Fitting a nanobody to ribosomal protein L30e

How does a binder hold on to a surface that mixes charge with grease? Our site on the 50S ribosomal protein L30e has acidic and basic side chains on its helices, and a loop where glutamine and histidine sit beside leucine and isoleucine. A binder has to cover the nonpolar parts while finding partners for any polar groups it takes away from water.

Here is the target: MKLEEAVNKGKVIFGKREVERALRRGEVEEVIVAKNCPAELREEIESLAKDFKIKVREFPGDNEELGIKCKRQHLISIVAIVKGNED

And here is the starting binder, a nanobody of 120 residues: QVQLQESGGGLVQAGGSLRLSCAASGSTSSINTMGWYRQAPGKEREFVAGIFSSGRTNYADSVKGRFTISRDNDTVYLQMNSLKPEDTAVYYCAAYVRVDYLTDEIEEYWGQGTQVTVSS

Here is the predicted structure of the unmutated complex.
Amino acid sequence: MKLEEAVNKGKVIFGKREVERALRRGEVEEVIVAKNCPAELREEIESLAKDFKIKVREFPGDNEELGIKCKRQHLISIVAIVKGNED
Amino acid sequence: QVQLQESGGGLVQAGGSLRLSCAASGSTSSINTMGWYRQAPGKEREFVAGIFSSGRTNYADSVKGRFTISRDNDTVYLQMNSLKPEDTAVYYCAAYVRVDYLTDEIEEYWGQGTQVTVSS
Repeated sequence: MKLEEAVNKGKVIFGKREVERALRRGEVEEVIVAKNCPAELREEIESLAKDFKIKVREFPGDNEELGIKCKRQHLISIVAIVKGNED
Repeated sequence: QVQLQESGGGLVQAGGSLRLSCAASGSTSSINTMGWYRQAPGKEREFVAGIFSSGRTNYADSVKGRFTISRDNDTVYLQMNSLKPEDTAVYYCAAYVRVDYLTDEIEEYWGQGTQVTVSS
């Protein structure tokens, strides 16, 4: 699912705490990080996502641009797209 | 802590203009983003316009070309032109502060709101 489509459908989760919880629950389709995501935070998320075989990709913009793309008016360094049709 | 005070609301005829102001006080050096939201009776609060510390702006589609957000130090302004009855709402100033750069955790601060009424 593209990020824009996921945002419009409310299929996104923001921030380290919520994304880590969703990864451990098997709810995540993909993780996206801003270009300027702090290195320590990125490494933590990548390590956890790898354990659950979830891809982490880089958004082609900074955390301001990612926030705007997600229709939020604040910085977003990490967003997760949640799996559809989970029961 | 951050305190926000809106001003400039009022009653105006359709096609008219208003300028809203929001003054931030307190621990303002850590504010990343300031902006405006609005809520009409019986509707959810919706985004209107925002301005980042970088100067980058963003607008809701419904106000593009009519509204302009600007910032002078700790005061943010919303110039509202070509007002329509559907712009009638309580307008809220918001500020976002990043409290933990490692987790990208934020705090939201809100003003009390200022009423804008656009008569036909």

All the structures and effects on binding that follow come from computational prediction, and none from an experiment. Residues are numbered sequentially along each chain, without an antibody numbering scheme.

In the starting model, the binder's F52, in CDR2, lies across the target's helix residues E64 and I68 and its loop residues Q73, H74 and L75. Binder residues S54 and R56 make polar contacts with that same E64, while N32, T33, F47, N58, Y96 and I106 gather around the loop. From CDR3, T103 rests against target K16, and D104 hydrogen-bonds to target S77. A script chooses the substitutions, and each trial is compared with the best design so far, which we call the parent.

1. We begin with F52Y in CDR2, and predicted affinity falls. The parent's phenylalanine touches target E64, I68, Q73, H74 and L75, and tyrosine adds only a hydroxyl. Perhaps that group finds neither room nor a partner in such close surroundings, though the variant cannot be placed reliably enough to check. We keep F52.

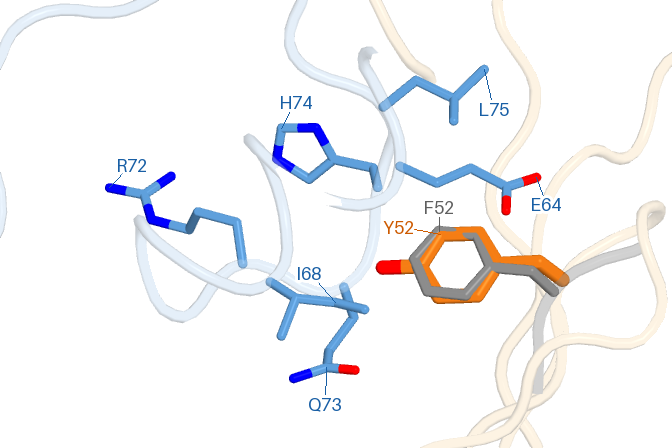
F52Y, with the old side chain in gray, the new one in orange, and target residues including E64, I68, Q73, H74 and L75 in blue. Dashes in these pictures mark polar contacts in a single prediction; a bond that most other predictions lack is treated as absent in the text.

2. The substitution I106F, in CDR3, leaves computed binding about where it was. The isoleucine lies against target H74, and an aromatic ring could in principle stack on a histidine. The model gives no dependable arrangement for this variant, so we cannot tell whether it does. The parent stays.

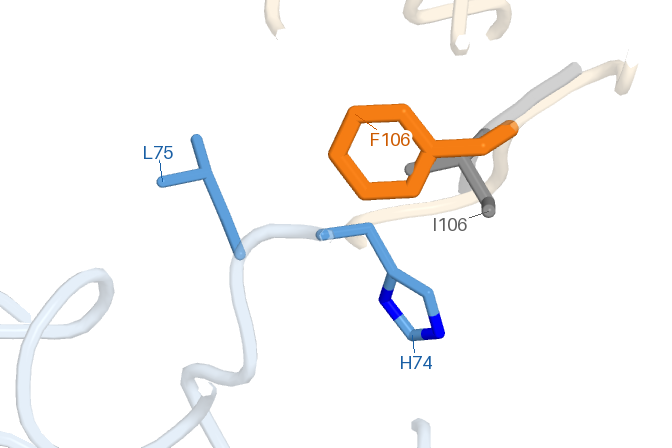
I106F beside target residues H74 and L75.

3. With S54F, in CDR2, computed binding goes down. Serine donates a hydrogen bond to target E64, which a phenylalanine side chain cannot do. The new geometry is uncertain, but a reasonable inference is that a bulky hydrocarbon ring makes a poor neighbor for a carboxylate. Serine remains.

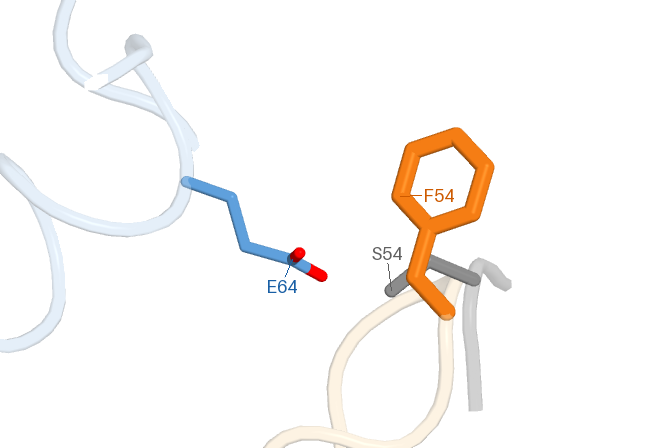
S54F next to the target's E64.

4. Next we pair N58T in CDR2 with L102Y in CDR3, and predicted affinity holds roughly steady. In the parent, N58 hydrogen-bonds to target Q73, while L102 only grazes target E40 and L41. The variant's contacts are unresolved, and we cannot distinguish two harmless changes from two that cancel. Neither is carried forward.

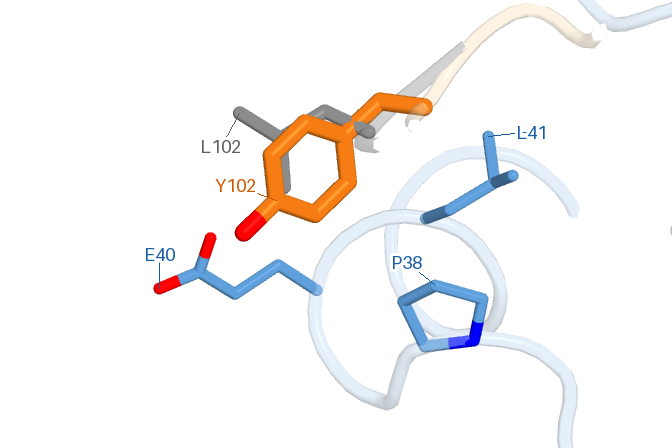
L102Y with target residues P38, E40 and L41.

5. Two CDR3 substitutions, R98L and T103Q, bring a predicted gain. The arginine brushes target N63 and L75, and the leucine replacing it keeps just a light touch on L75. Where the threonine rests against target K16, the glutamine forms a backbone-to-backbone hydrogen bond with it. Next door, binder D104 picks up contacts with target G15 and I76, and a hydrogen bond to the backbone of target I78. This suggests that CDR3 settles more closely as a whole, although we cannot credit either substitution alone. Both enter the new parent.

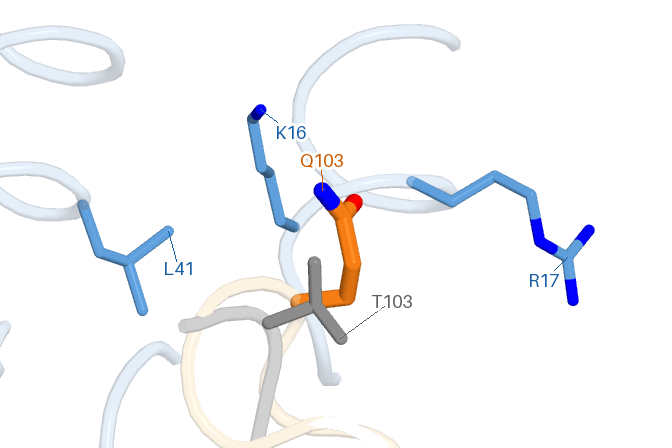
T103Q among target residues K16, R17 and L41.

6. R56K, in CDR2, makes little difference to computed binding. In this parent, the arginine forms salt bridges with target D62 and E64, whereas lysine pairs with target E65 and leans on I68. Elsewhere, binder L98 closes on target L75, but several contacts disappear, including the hydrogen bond from binder N58 to target Q73. The acidic patch seems to offer a positive charge alternative partners. We stay with arginine.

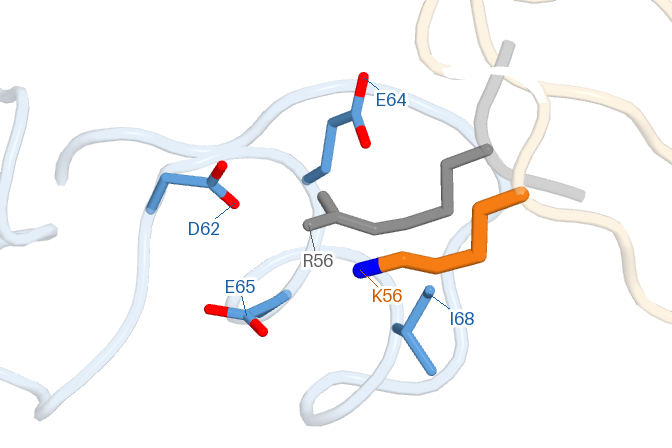
R56K facing target residues D62, E64, E65 and I68.

7. Now F52Y in CDR2 comes with L98F in CDR3, and predicted affinity falls sharply. The parent's F52 spans the target's helix and loop, and its L98 just reaches target L75; neither replacement can be located with confidence. Since F52Y alone gives a predicted loss in trial 1, it probably contributes here. The larger ring at 98 may add to the cost, but it is never tested separately. The parent is unchanged.

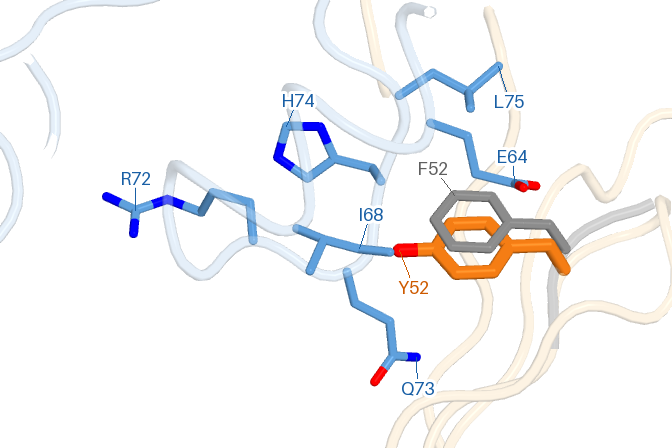
F52Y with target residues E64, I68 and R72 through L75.

8. R56G removes a CDR2 side chain altogether, and computed binding stays about level. The salt bridges to target D62 and E64 vanish, leaving glycine in faint contact with E64. Binder N58 also loses its hydrogen bond to target Q73, and binder D104 its contact with target I76. Why so little effect? Salt bridges at a protein surface often barely repay the cost of pulling their charges from water, and that may apply here. R56 is retained.

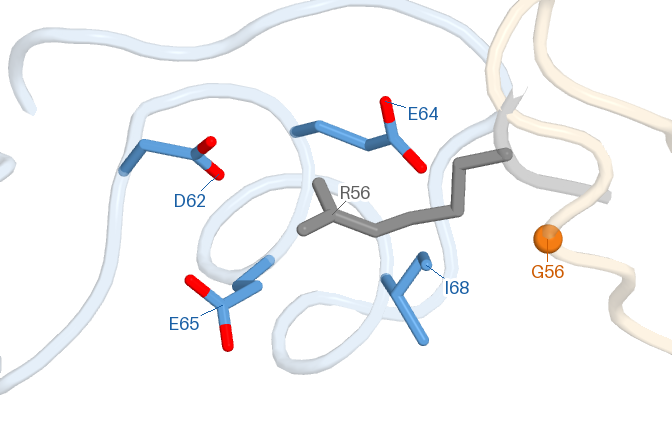
R56G alongside target residues D62, E64, E65 and I68.

9. Combining Y96V and I106R, both in CDR3, gives a predicted loss. Tyrosine covers target Q73 and H74, while the smaller valine reaches only H74. Arginine keeps the isoleucine's contact with H74 and adds hydrogen bonds to it and to the backbone of target L75. Binder Q103 also gains a hydrogen bond to target K16, while binder D104 leaves target I76. So extra hydrogen bonds need not make a better design. Lost aromatic packing or a partly buried charge may outweigh them, and we take neither substitution.

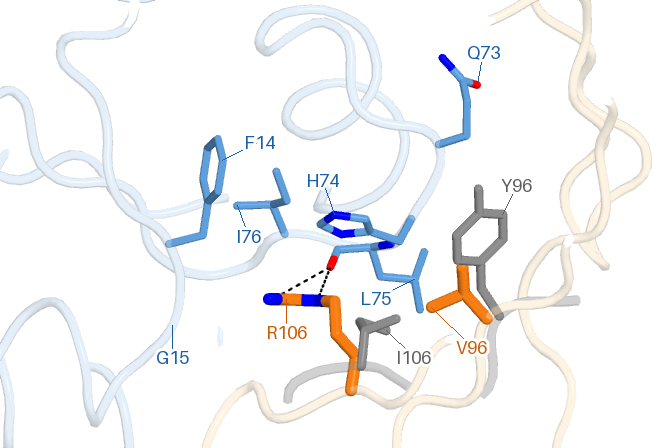
Y96V and I106R with target residues including Q73, H74, L75 and I76.

10. When S54K in CDR2 joins I106L in CDR3, computed binding goes down. The parent uses these positions to hydrogen-bond to target E64 and to contact target H74, and the variant yields no trustworthy structure for comparison. You might expect lysine to suit a glutamate. Together with trial 3, the result hints that position 54 needs a small side chain, but the leucine could also be responsible. Both are set aside.

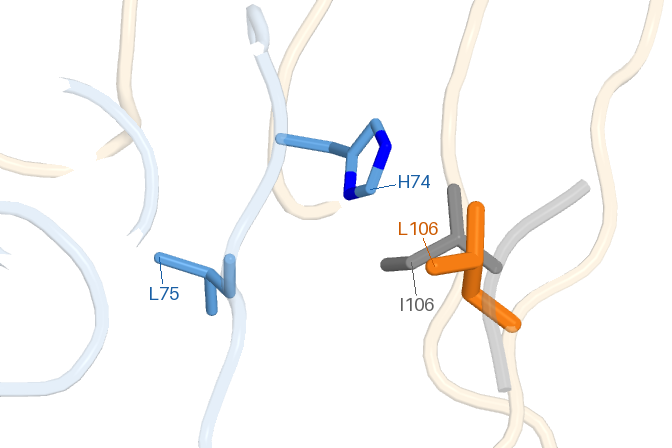
I106L near target residues H74 and L75.

11. We move to CDR1 with T33A, and predicted affinity rises. Threonine sits against target Q73, whereas alanine only skims Q73 and H74. Binder L102 also gives up its contact with target P38, so the contacts do not explain the result. Possibly a smaller side chain lets the target's loop sit more comfortably. A33 becomes part of the parent.

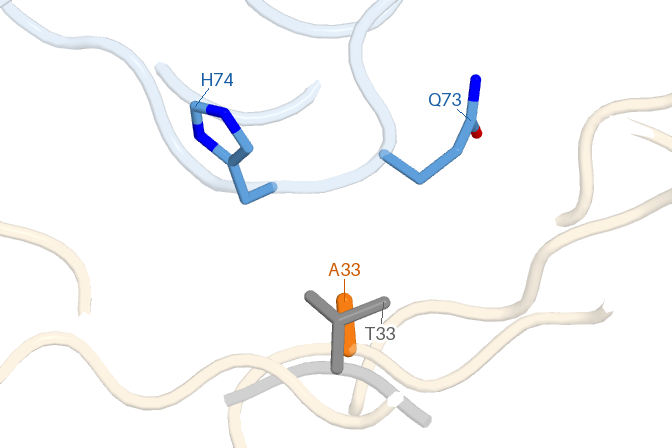
T33A beside the target's Q73 and H74.

12. For L102H, in CDR3, the prediction is essentially unchanged. Leucine rests on target E40, and histidine makes only glancing contacts with target K16, E40 and L41. Trading a nonpolar side chain for a polar ring at so little cost suggests a permissive position, which is consistent with trial 4. We keep leucine.

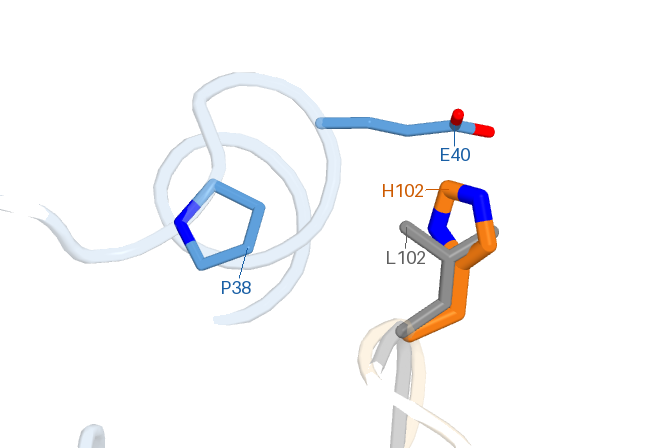
L102H with target residues P38 and E40.

13. R56G in CDR2 is now paired with Q103E in CDR3, and predicted affinity falls. Glycine again gives up the salt bridges to target D62 and E64. Glutamate preserves the backbone hydrogen bond with target K16 and adds a salt bridge to it, but binder N58 and Y101 lose their contacts with target I68 and P38, respectively. Because R56G alone is neutral on an earlier parent, suspicion falls on Q103E or on the combination. One possibility is that another negative charge beside the binder's D104 and E105 unsettles CDR3. The parent stands.

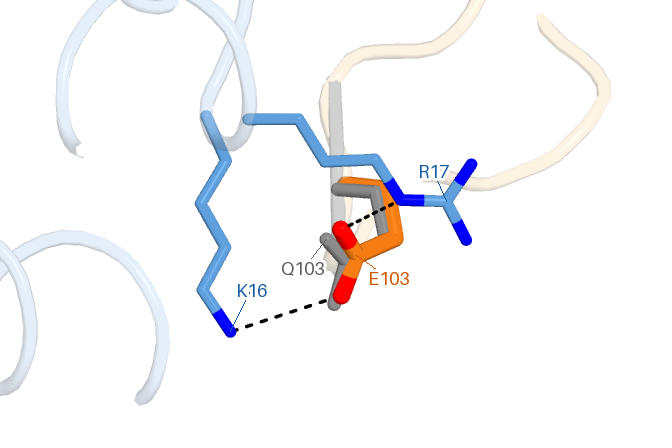
Q103E near target residues K16 and R17.

14. I106V shortens a CDR3 side chain by one carbon, with no clear predicted gain or loss. Valine lies against target H74 just as isoleucine does, so the extra carbon appears dispensable. Recall that phenylalanine is tolerated here as well. Isoleucine stays.

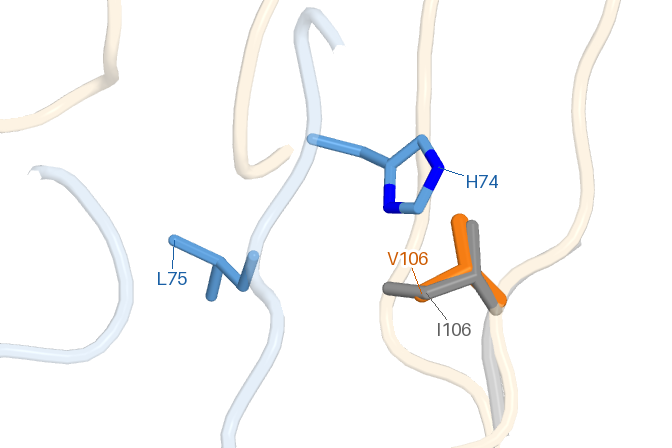
I106V alongside target residues H74 and L75.

15. With R56H, in CDR2, computed binding hardly moves. Arginine's salt bridges to target D62 and E64 give way to a histidine resting on target I68. Lysine, glycine and histidine have now each replaced this arginine with little effect, which suggests that its salt bridges add little overall. We continue with R56.

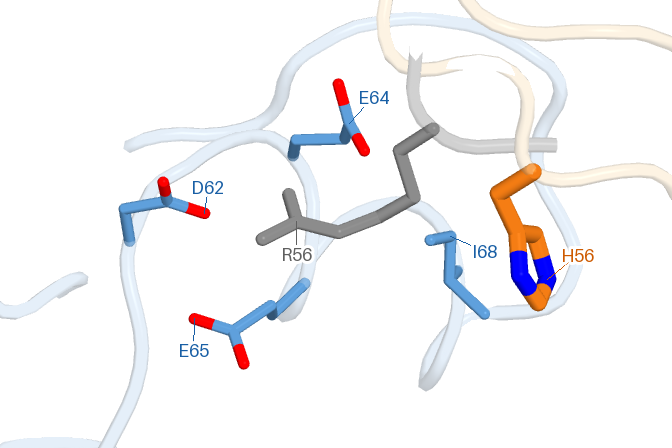
R56H with the target's D62, E64, E65 and I68.

16. The substitution M34R is in CDR1, and computed binding goes up. Methionine has no consistent contact with the target, and arginine only just reaches target Q73, which is too little to explain the change. This position usually points into a nanobody's core, so the effect may be indirect, through the shape of the loops, and a charge here would call for a check on folding. R34 is kept.

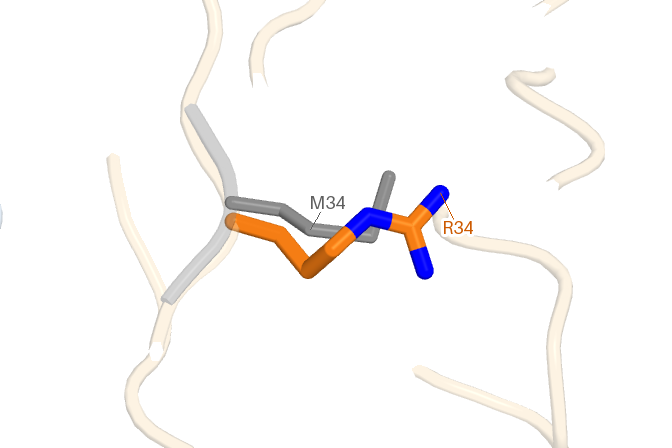
M34R in the binder, with no target residue near enough to be drawn.

The best design overall is the one from trial 16. It carries T33A, M34R, R98L and T103Q, its predicted binding is far better than that of the starting nanobody, and its interface is modelled with confidence.

Here is its sequence: QVQLQESGGGLVQAGGSLRLSCAASGSTSSINARGWYRQAPGKEREFVAGIFSSGRTNYADSVKGRFTISRDNDTVYLQMNSLKPEDTAVYYCAAYVLVDYLQDEIEEYWGQGTQVTVSS

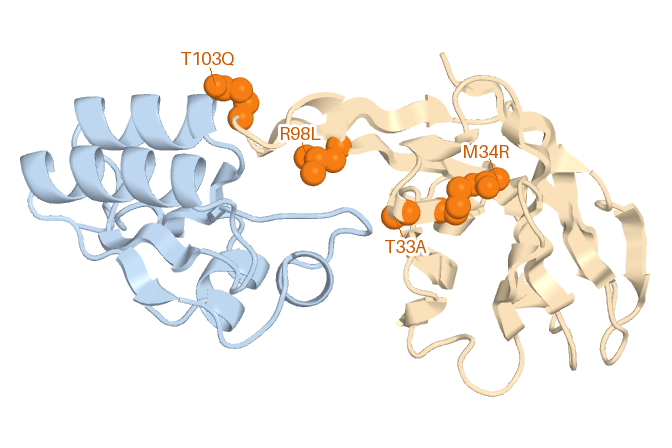
The whole final complex, with the target in pale blue, the binder in pale orange, and the side chains from T33A, M34R, R98L and T103Q as orange spheres.

So what does this target want from a binder? The predictions favor aromatic and nonpolar cover for its Q73, H74 and L75 loop. On the binder, that means phenylalanine at 52, reaching across to the target's helix, supported by F47, Y96 and a nonpolar side chain at 106, where size is flexible. Beside that patch, they favor a small hydrogen-bond donor, serine, at binder position 54 for target E64.

In CDR3, the favored arrangement grips the target's backbone, with binder Q103 bonded to target K16 and binder D104 to target S77 and I78. Neutral glutamine at 103 and leucine at 98 are supported as a pair. In the final model, binder Y101 also rests on target P38, and binder E105 forms a salt bridge with target R17. In CDR1, the predictions prefer alanine at 33 and arginine at 34, for reasons the contacts leave open, while binder positions 56 and 102 tolerate variety.

The predictions argue against tyrosine at 52 and a bulky ring at 54, and against the pairs S54K with I106L, Y96V with I106R, and R56G with Q103E. Each of those pairs introduces a charge with a plausible partner on the target, and each gives a predicted loss. At this site, the models favor preserving the packing and the backbone hydrogen bonds over trading them for additional charged contacts.